# Nanobody substitutions against PurS

The target was phosphoribosylformylglycinamidine synthase subunit PurS from a Trueperaceae bacterium.

Target sequence: MPEFRAVVLVMLKPSLLDPQGRAVERTVQRLGSKNVKDMRIGKRIELFIEGDREAVEVQLEGLAREVLSNPITEDFSIQLSEL

Starting nanobody, numbered sequentially along the chain: QVQLVESGGGLVQAGDSLRLSCAASGRTFSDYNMGWFRQALGKEREFVAVINSSGTITYYTDSVKGRFTISRDNAKNTVYLQMNSLKPEDTAVYYCARARKGSTLGKDSQNKVDYWGQGTQVTVSS

This is the structural model for those sequences.
């Protein structure tokens, strides 16, 4: 069966405050990079998965929505690559 | 009853970037997986990239992975192809494609396309 590498990116929705991003932004500005603004932080999740591509896509979207992200507060994207 | 119109092609030098756009007519754009194919002179049309209907999953042919990014804006009925680090081998007519409902696109998937655009020429000189 084909094997895939999936990269799942998870970010807070743009409408929500990102306290971790804001804290890092303030530190970066204090250290000299005062032109940095609107910093946001997310998760990059890498995994391998085996199966037919269409089945893998359905499974990954379900995992990203229900397990890997909070669908109320976060958005996700998936880049899939065949190995 | 759907029309796909590509734009953004042109002549560039190796290493340059281009962004292609594909405007789709019709009211059901967000129901369909969308993709890009390309055809170099004297060669068969080949798959480049596909993005699912919600825009959450992307898939690329090996030769463009890491250099090309497919995206979509369902509010504007538009799909994009950002092409970075262009090579002479990327020279081709690029076609926007809409997958048949319930199908996705990949290698040898031309028969799963229900609408093609007219194509836009991308030429990369060395």
């Amino acid at each position: 069966m084909p094997e895939f590498r999936a990269v799942v990116l998870v970010m807070l929705k743009p409408s929500l405050l990102d306290p971790q991003g804001r804290a890092v932004e303030r530190t970066v500005q204090r250290l000299g990079s005062k032109n940095v603004k609107d910093m946001r932080i997310g998760k990059r999740i890498e995994l391998f998965i085996e199966g037919d591509r269409e089945a893998v896509e359905v499974q990954l979207e379900g995992l990203a929505r229900e397990v890997l992200s909070n669908p109320i507060t976060e958005d996700f994207s998936i880049q899939l690559s065949e190995l | 009853q759907v029309q796909l119109v590509e734009s953004g092609g042109g002549l560039v030098q190796a290493g340059d970037s281009l962004r292609l756009s594909c405007a789709a007519s019709g009211r059901t754009f967000s129901d369909y997986n969308m993709g890009w194919f390309r055809q170099a002179l004297g060669k068969e049309r080949e798959f480049v990239a596909v993005i699912n209907s919600s825009g959450t999953i992307t898939y690329y042919t090996d030769s463009v992975k890491g250099r090309f990014t497919i995206s979509r804006d369902n509010a504007k009925n538009t799909v994009y192809l950002q092409m970075n680090s262009l090579k002479p081998e990327d020279t081709a007519v690029y076609y926007c494609a809409r997958a048949r409902k319930g199908s996705t696109l990949g290698k040898d998937s031309q028969n799963k396309v229900d609408y093609w655009g007219q194509g836009t020429q991308v030429t990369v000189s060395s």

All structures and binding outcomes here are computational estimates, and none has been measured.

## L105P

The predicted effect of L105P, in the nanobody's CDR3, was negative. The backbone of L105 had hydrogen-bonded to target R53, and with proline the complex could not be modelled reliably. Proline lacks an amide hydrogen and restricts the backbone, which may have distorted the loop.

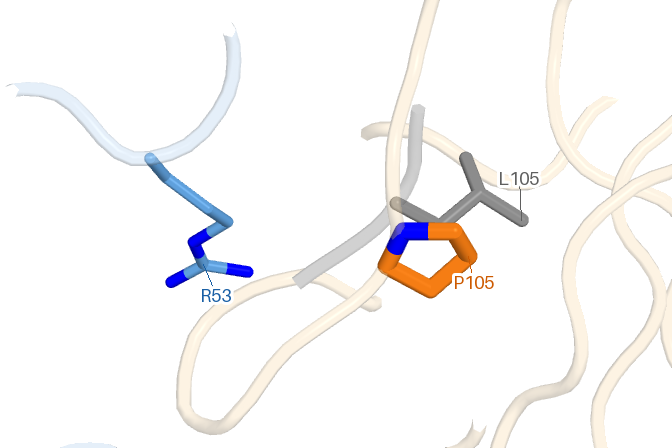
L105P near target R53, with the old side chain in gray, the new one in orange and target residues in blue. Throughout, dashed lines are the polar contacts of just the one model drawn; the description keeps to bonds found in a majority of the models.

## Y59H

Y59H in CDR2 had a negative predicted effect. Tyrosine had rested against target R53 and L80 and hydrogen-bonded to E82, whereas histidine gave no dependable binding geometry. A polar ring may be a poor partner for L80.

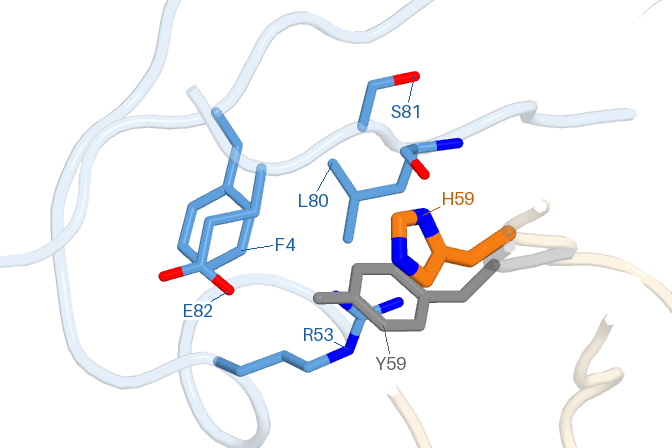
Y59H with target R53, L80 and E82.

## Y59L

For Y59L the predicted effect was strongly positive, and this design became the incumbent. Leucine kept the contact with target L80 but gave up those with R53 and E82, while nanobody T104 went from hydrogen-bonding to R53 to packing against it. A compact aliphatic side chain probably suited L80 better than a ring did.

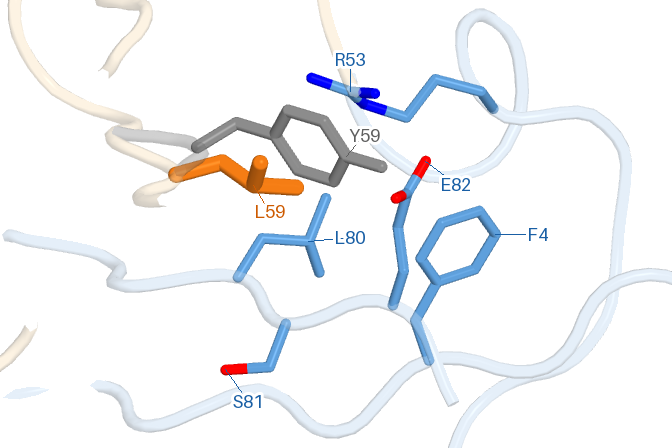
Y59L with target R53, L80 and E82.

## T56L + L59W

Together, the CDR2 substitutions T56L + L59W had a strongly negative predicted effect. L56 kept its contact with target F76 and its backbone pairing with I78, but could not hydrogen-bond to E61 as threonine had. Nanobody S54 also lost its bond to E61. W59 spread across target F4, R53, L80, S81 and E82, so broader contact did not rescue the design. Lost hydrogen bonds or the bulky ring could have been responsible.

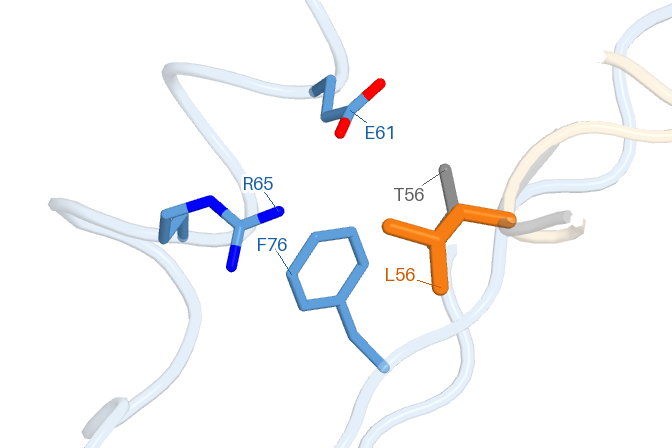
T56L with target E61, R65 and F76.

## I57L + G102A

The predicted effect was negative for I57L + G102A. In CDR2, L57 lay against target E57 and I78 just as isoleucine had, and CDR3 position 102 still only grazed E54. Nanobody L59 and T104 gained packing, and K112 formed a salt bridge with target E54. These contacts did not explain the decline.

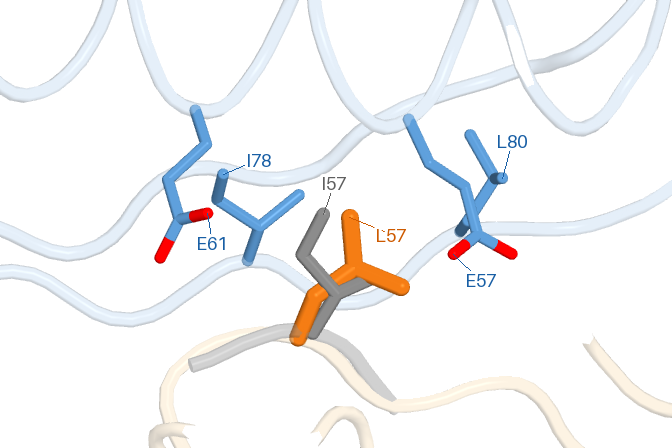
I57L with target E57, I78 and L80.

## K107R

K107R in CDR3 was predicted to be essentially neutral, and the incumbent stayed. Lysine had hardly reached target E82, while arginine packed against it and formed a salt bridge and a backbone hydrogen bond. Nanobody L59 also gained contact with S81 and E82. Pairing charges may have earned little because both must shed water to meet.

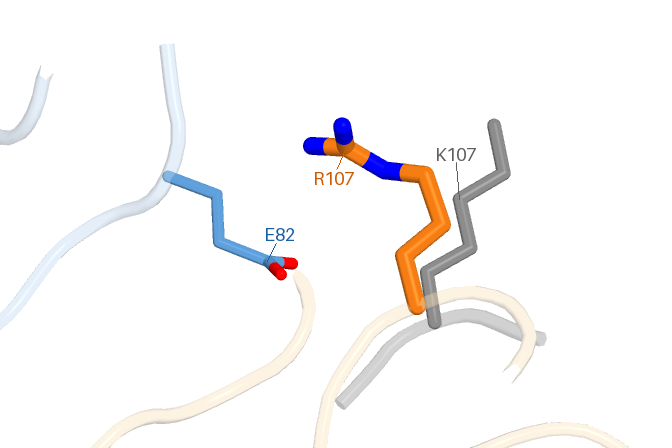
K107R with target E82.

## I57K

The CDR2 substitution I57K had a strongly negative predicted effect. Isoleucine had sat against target E57 and I78, and lysine left no trustworthy model of the complex. Despite the nearby glutamate, the site seemed to need a nonpolar side chain.

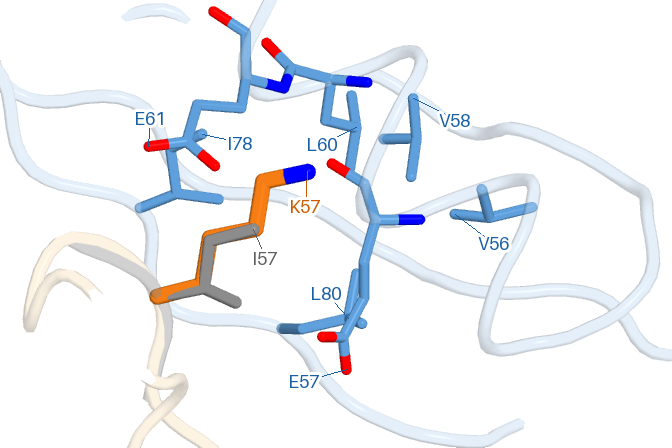
I57K laid onto the earlier design's pose, with target E57, L60, E61 and I78.

## V50T + T104S

With V50T + T104S the predicted effect was positive, and both were carried forward. CDR2 position 50 remained marginal to target R53. In CDR3, T104 had only packed against R53, whereas serine also lay against E54, made a backbone hydrogen bond to it and hydrogen-bonded to E57. Nanobody L59 gained contact with E82. The smaller hydroxyl side chain may have let the loop settle closer to the target helix, although neither substitution was tried alone.

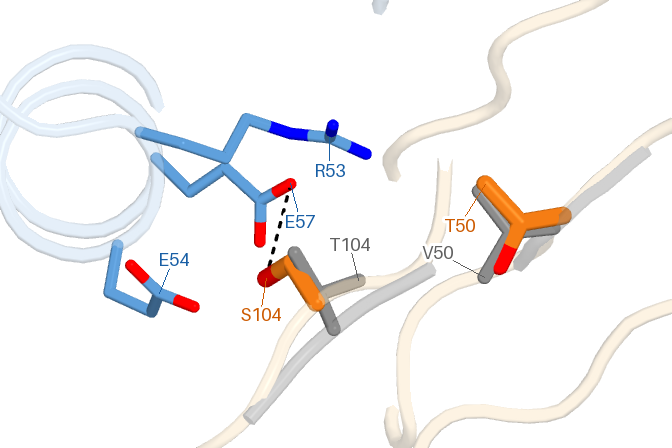
V50T + T104S with target R53, E54 and E57.

## N52Q + S104A

N52Q + S104A produced a strongly negative predicted effect. CDR2 residue N52 had only brushed target E57 and E61. The longer glutamine hydrogen-bonded to E61, but nanobody S54 lost its own bond there. Alanine, lacking a hydroxyl, retained the packing on R53 and none of serine's contacts with E54 and E57. Either disturbance could have mattered.

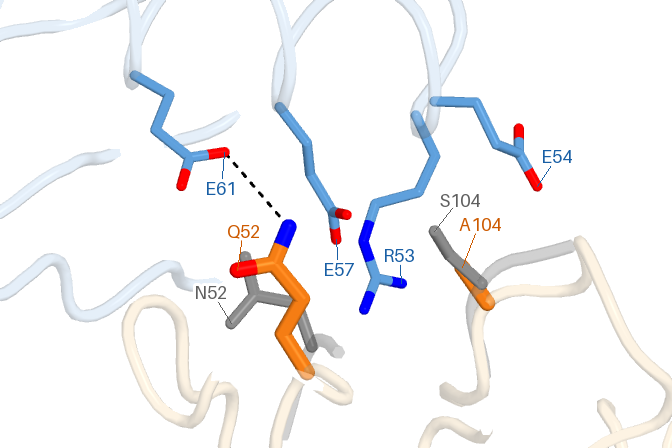
N52Q + S104A with target R53, E54, E57 and E61.

## G106L + K112R

In CDR3, G106L + K112R was strongly negative in its predicted effect. Glycine had skimmed target R53 and E82, and leucine found no stable partner. K112 had formed a salt bridge with E54, whereas arginine sat near the like-charged R53. Nanobody S104 lost its R53 packing and its backbone bond to E54, and L59 lost E82. New contacts from L105 to target E57 and from K107 to E82 did not compensate. Repulsion or a reshaped loop was a plausible cause.

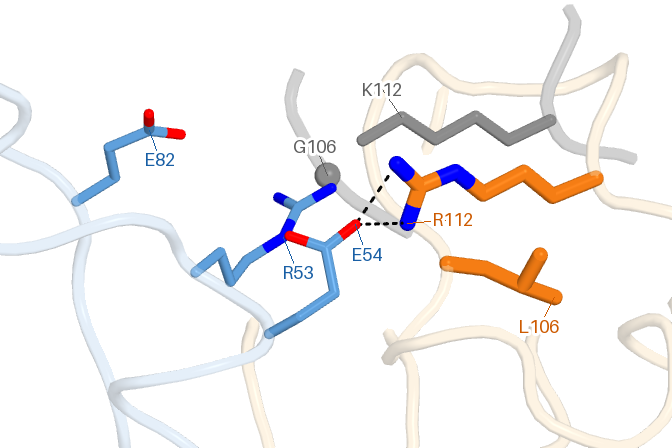
G106L + K112R with target R53, E54 and E82.

## L59Y

Restoring the CDR2 tyrosine with L59Y had a strongly negative predicted effect. Leucine had touched target L80 and E82. Tyrosine added R53, S81 and a hydrogen bond to E82, yet fared worse, again suggesting that fit mattered more here than reach.

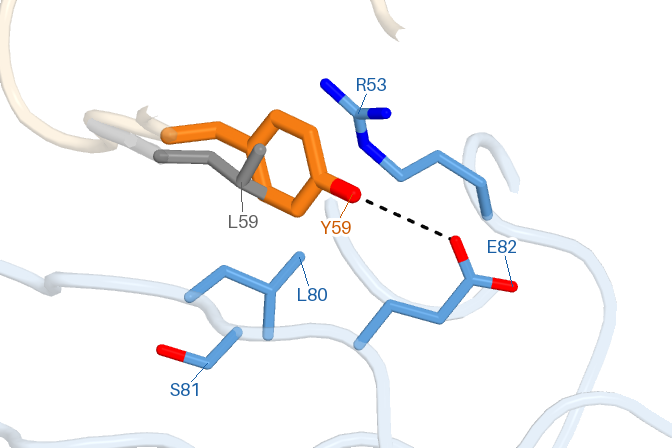
L59Y with target R53, L80, S81 and E82.

## S103T

The predicted effect of S103T was negligible, so it was not kept. Both side chains stayed at the fringe of target E54, leaving the extra methyl group in CDR3 little to engage.

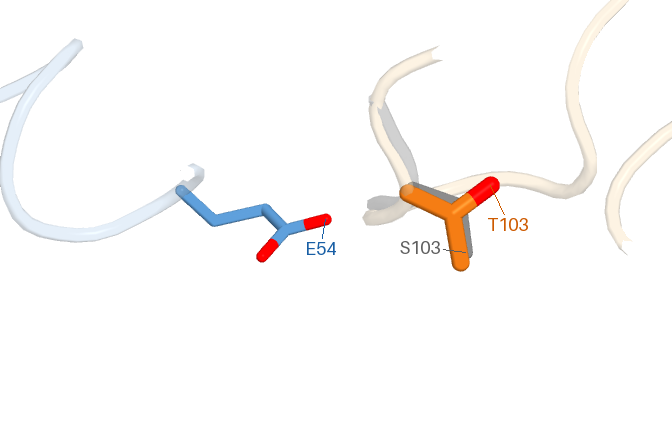
S103T with target E54.

## S103R

S103R made no appreciable predicted difference, and the incumbent stood. Arginine turned serine's glancing contact with target E54 into a salt bridge. As at nanobody position 107, an added charge pair did not improve the design.

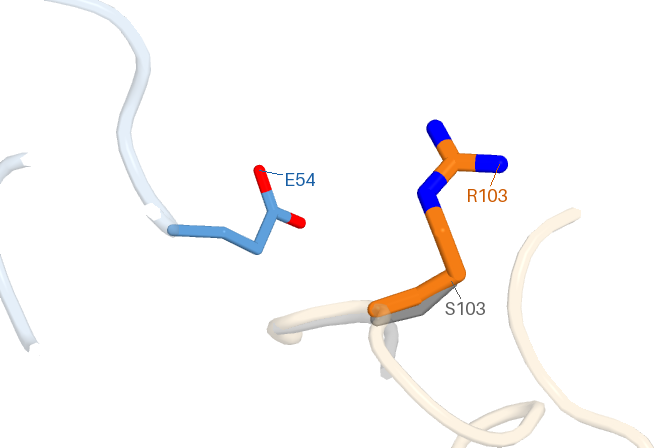
S103R with target E54.

## S104D + L105I

A strongly negative predicted effect followed S104D + L105I in CDR3. Aspartate formed a salt bridge with target R53, but lost serine's hydrogen bonds and placed a negative charge beside E54 and E57. I105 preserved the backbone bond to R53, while nanobody L59 lost contact with E82. Repulsion from the glutamates was the likeliest cause, though isoleucine may have contributed.

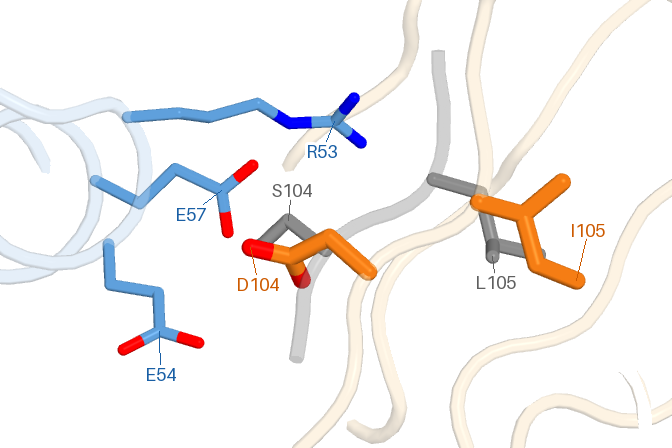
S104D + L105I with target R53, E54 and E57.

## I57L + L59Y

Combining I57L + L59Y in CDR2 gave a strongly negative predicted effect. I57 had packed against target E57, I78 and L80, and L59 against L80 and E82. With both replaced, no reliable pose emerged. L59Y had already been harmful alone, so the share of I57L was unclear.

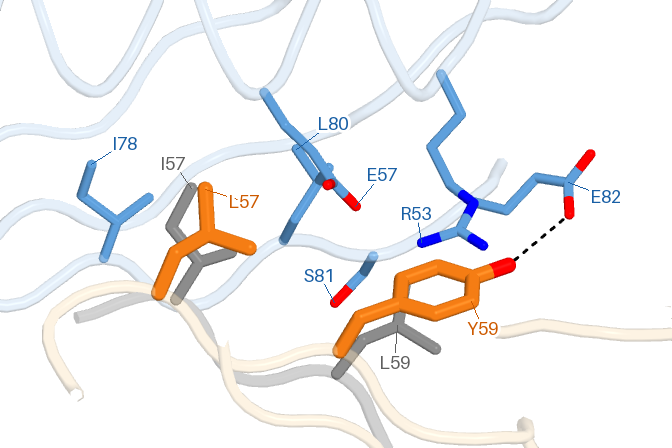
I57L + L59Y with target R53, E57, I78, L80 and E82.

## I57L + G106S

For I57L + G106S, the predicted effect came out negative. L57 retained isoleucine's contacts with target E57, I78 and L80. In CDR3, serine hydrogen-bonded to E82, which glycine had scarcely touched, but nanobody L59 lost its packing there. Isoleucine's branching or glycine's flexibility may have been important, and this design could not separate the two.

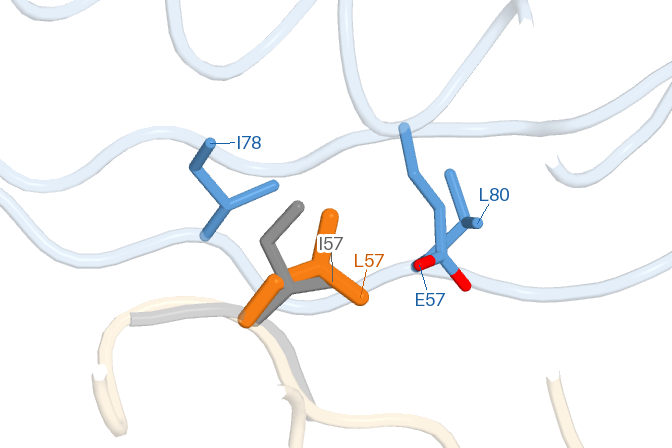
I57L with target E57, I78 and L80.

## G102H + S103K

The predicted effect of G102H + S103K was positive, making this design the incumbent. Both CDR3 positions were in only faint contact with target E54 before and after, so the contacts did not account for the gain. A changed loop shape or longer-range attraction to the acidic helix was possible, although arginine alone at position 103 had not helped.

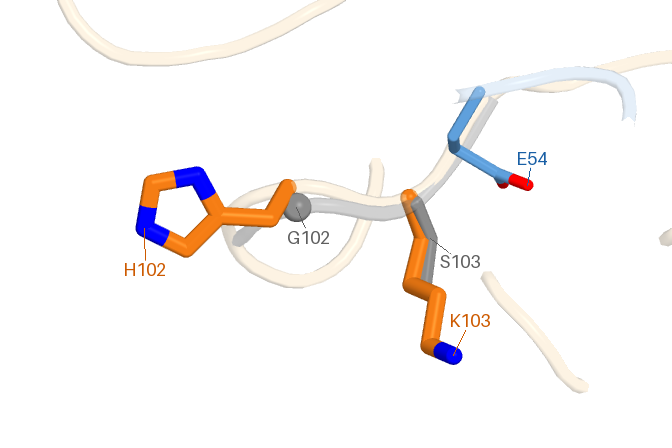
G102H + S103K with target E54.

## I57W

I57W in CDR2 had a strongly negative predicted effect. Isoleucine had fitted against target E57 and I78, and tryptophan yielded no credible binding pose. The indole was probably too large for the space between the target's helix and strand.

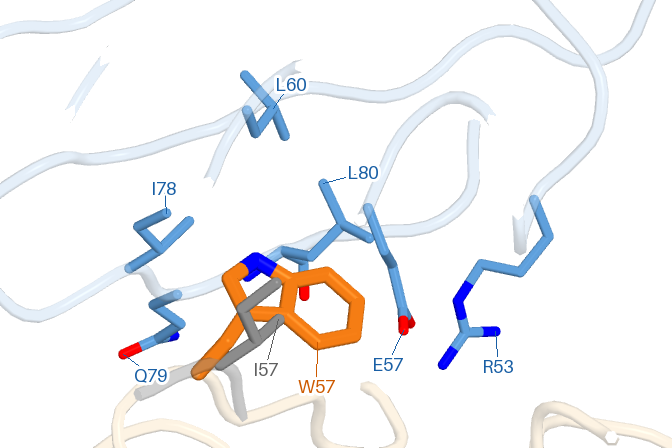
I57W laid onto the earlier design's pose, with target E57, L60, I78 and L80.

## S54Y + T56G

The CDR2 pair S54Y + T56G was predicted to have a strongly negative effect. Both original residues had hydrogen-bonded to target E61. Tyrosine hardly reached it, and glycine kept only the backbone pairing with I78, losing the contacts with E61 and F76. Nanobody L59 also lost contact with S81. Leaving E61 without these hydroxyl partners probably contributed.

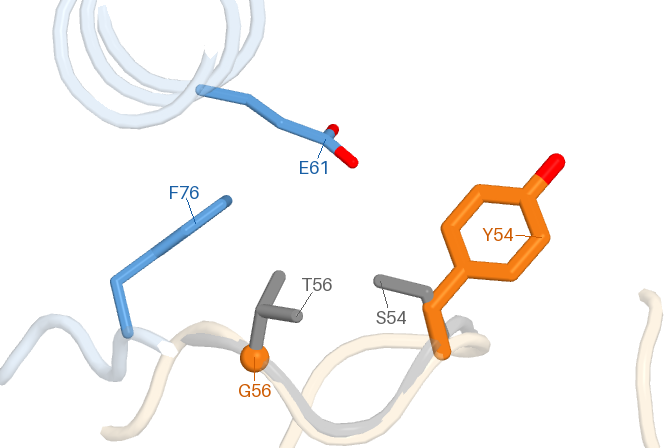
S54Y + T56G with target E61 and F76.

## The resulting design

The best design carried V50T, Y59L, G102H, S103K and T104S. Its interface was modelled with confidence, and its predicted binding was far better than that of the starting nanobody.

Final sequence: QVQLVESGGGLVQAGDSLRLSCAASGRTFSDYNMGWFRQALGKEREFVATINSSGTITLYTDSVKGRFTISRDNAKNTVYLQMNSLKPEDTAVYYCARARKHKSLGKDSQNKVDYWGQGTQVTVSS

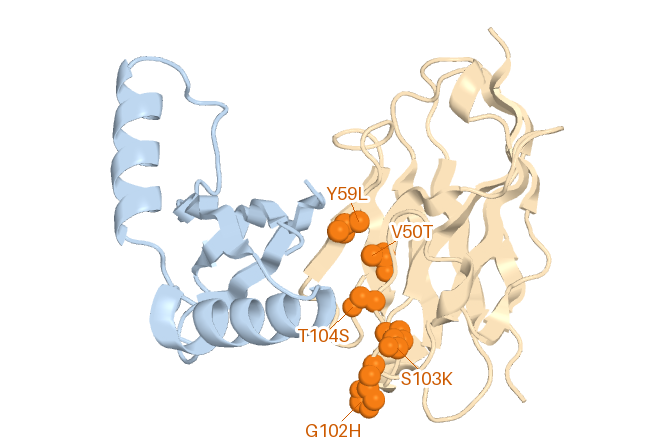
The whole final complex, with the target in pale blue, the nanobody in pale orange and side chains that differ from the start as orange spheres.

## What the predictions favor

The predictions favored a CDR2 running alongside the target strand, with the backbone of nanobody T56 bonded to I78 and that of T58 to I78 and L80. Framework Y60 and K65 extended this contact to target Q79 and S81. The side chains preferred here were compact and aliphatic: isoleucine at nanobody position 57, against target E57 and I78, and leucine at 59, against L80. Lysine and tryptophan at 57 and aromatic rings at 59 were disfavored. Leucine at 57 appeared only in combinations, all of which fared worse.

Along the target helix, the models favored small hydroxyl side chains: nanobody S54 and T56 for target E61, and S104 for E54 and E57. Nanobody L105 and K107 held target R53 and E82 through backbone hydrogen bonds. Histidine at 102 and lysine at 103 helped as a pair, for unclear reasons.

The predictions argued against proline at nanobody position 105 and, less directly because they were tried only in pairs, against an acid at 104, replacing G106 or placing arginine at 112 near target R53. Added salt bridges or broader contact did not by themselves improve predicted binding.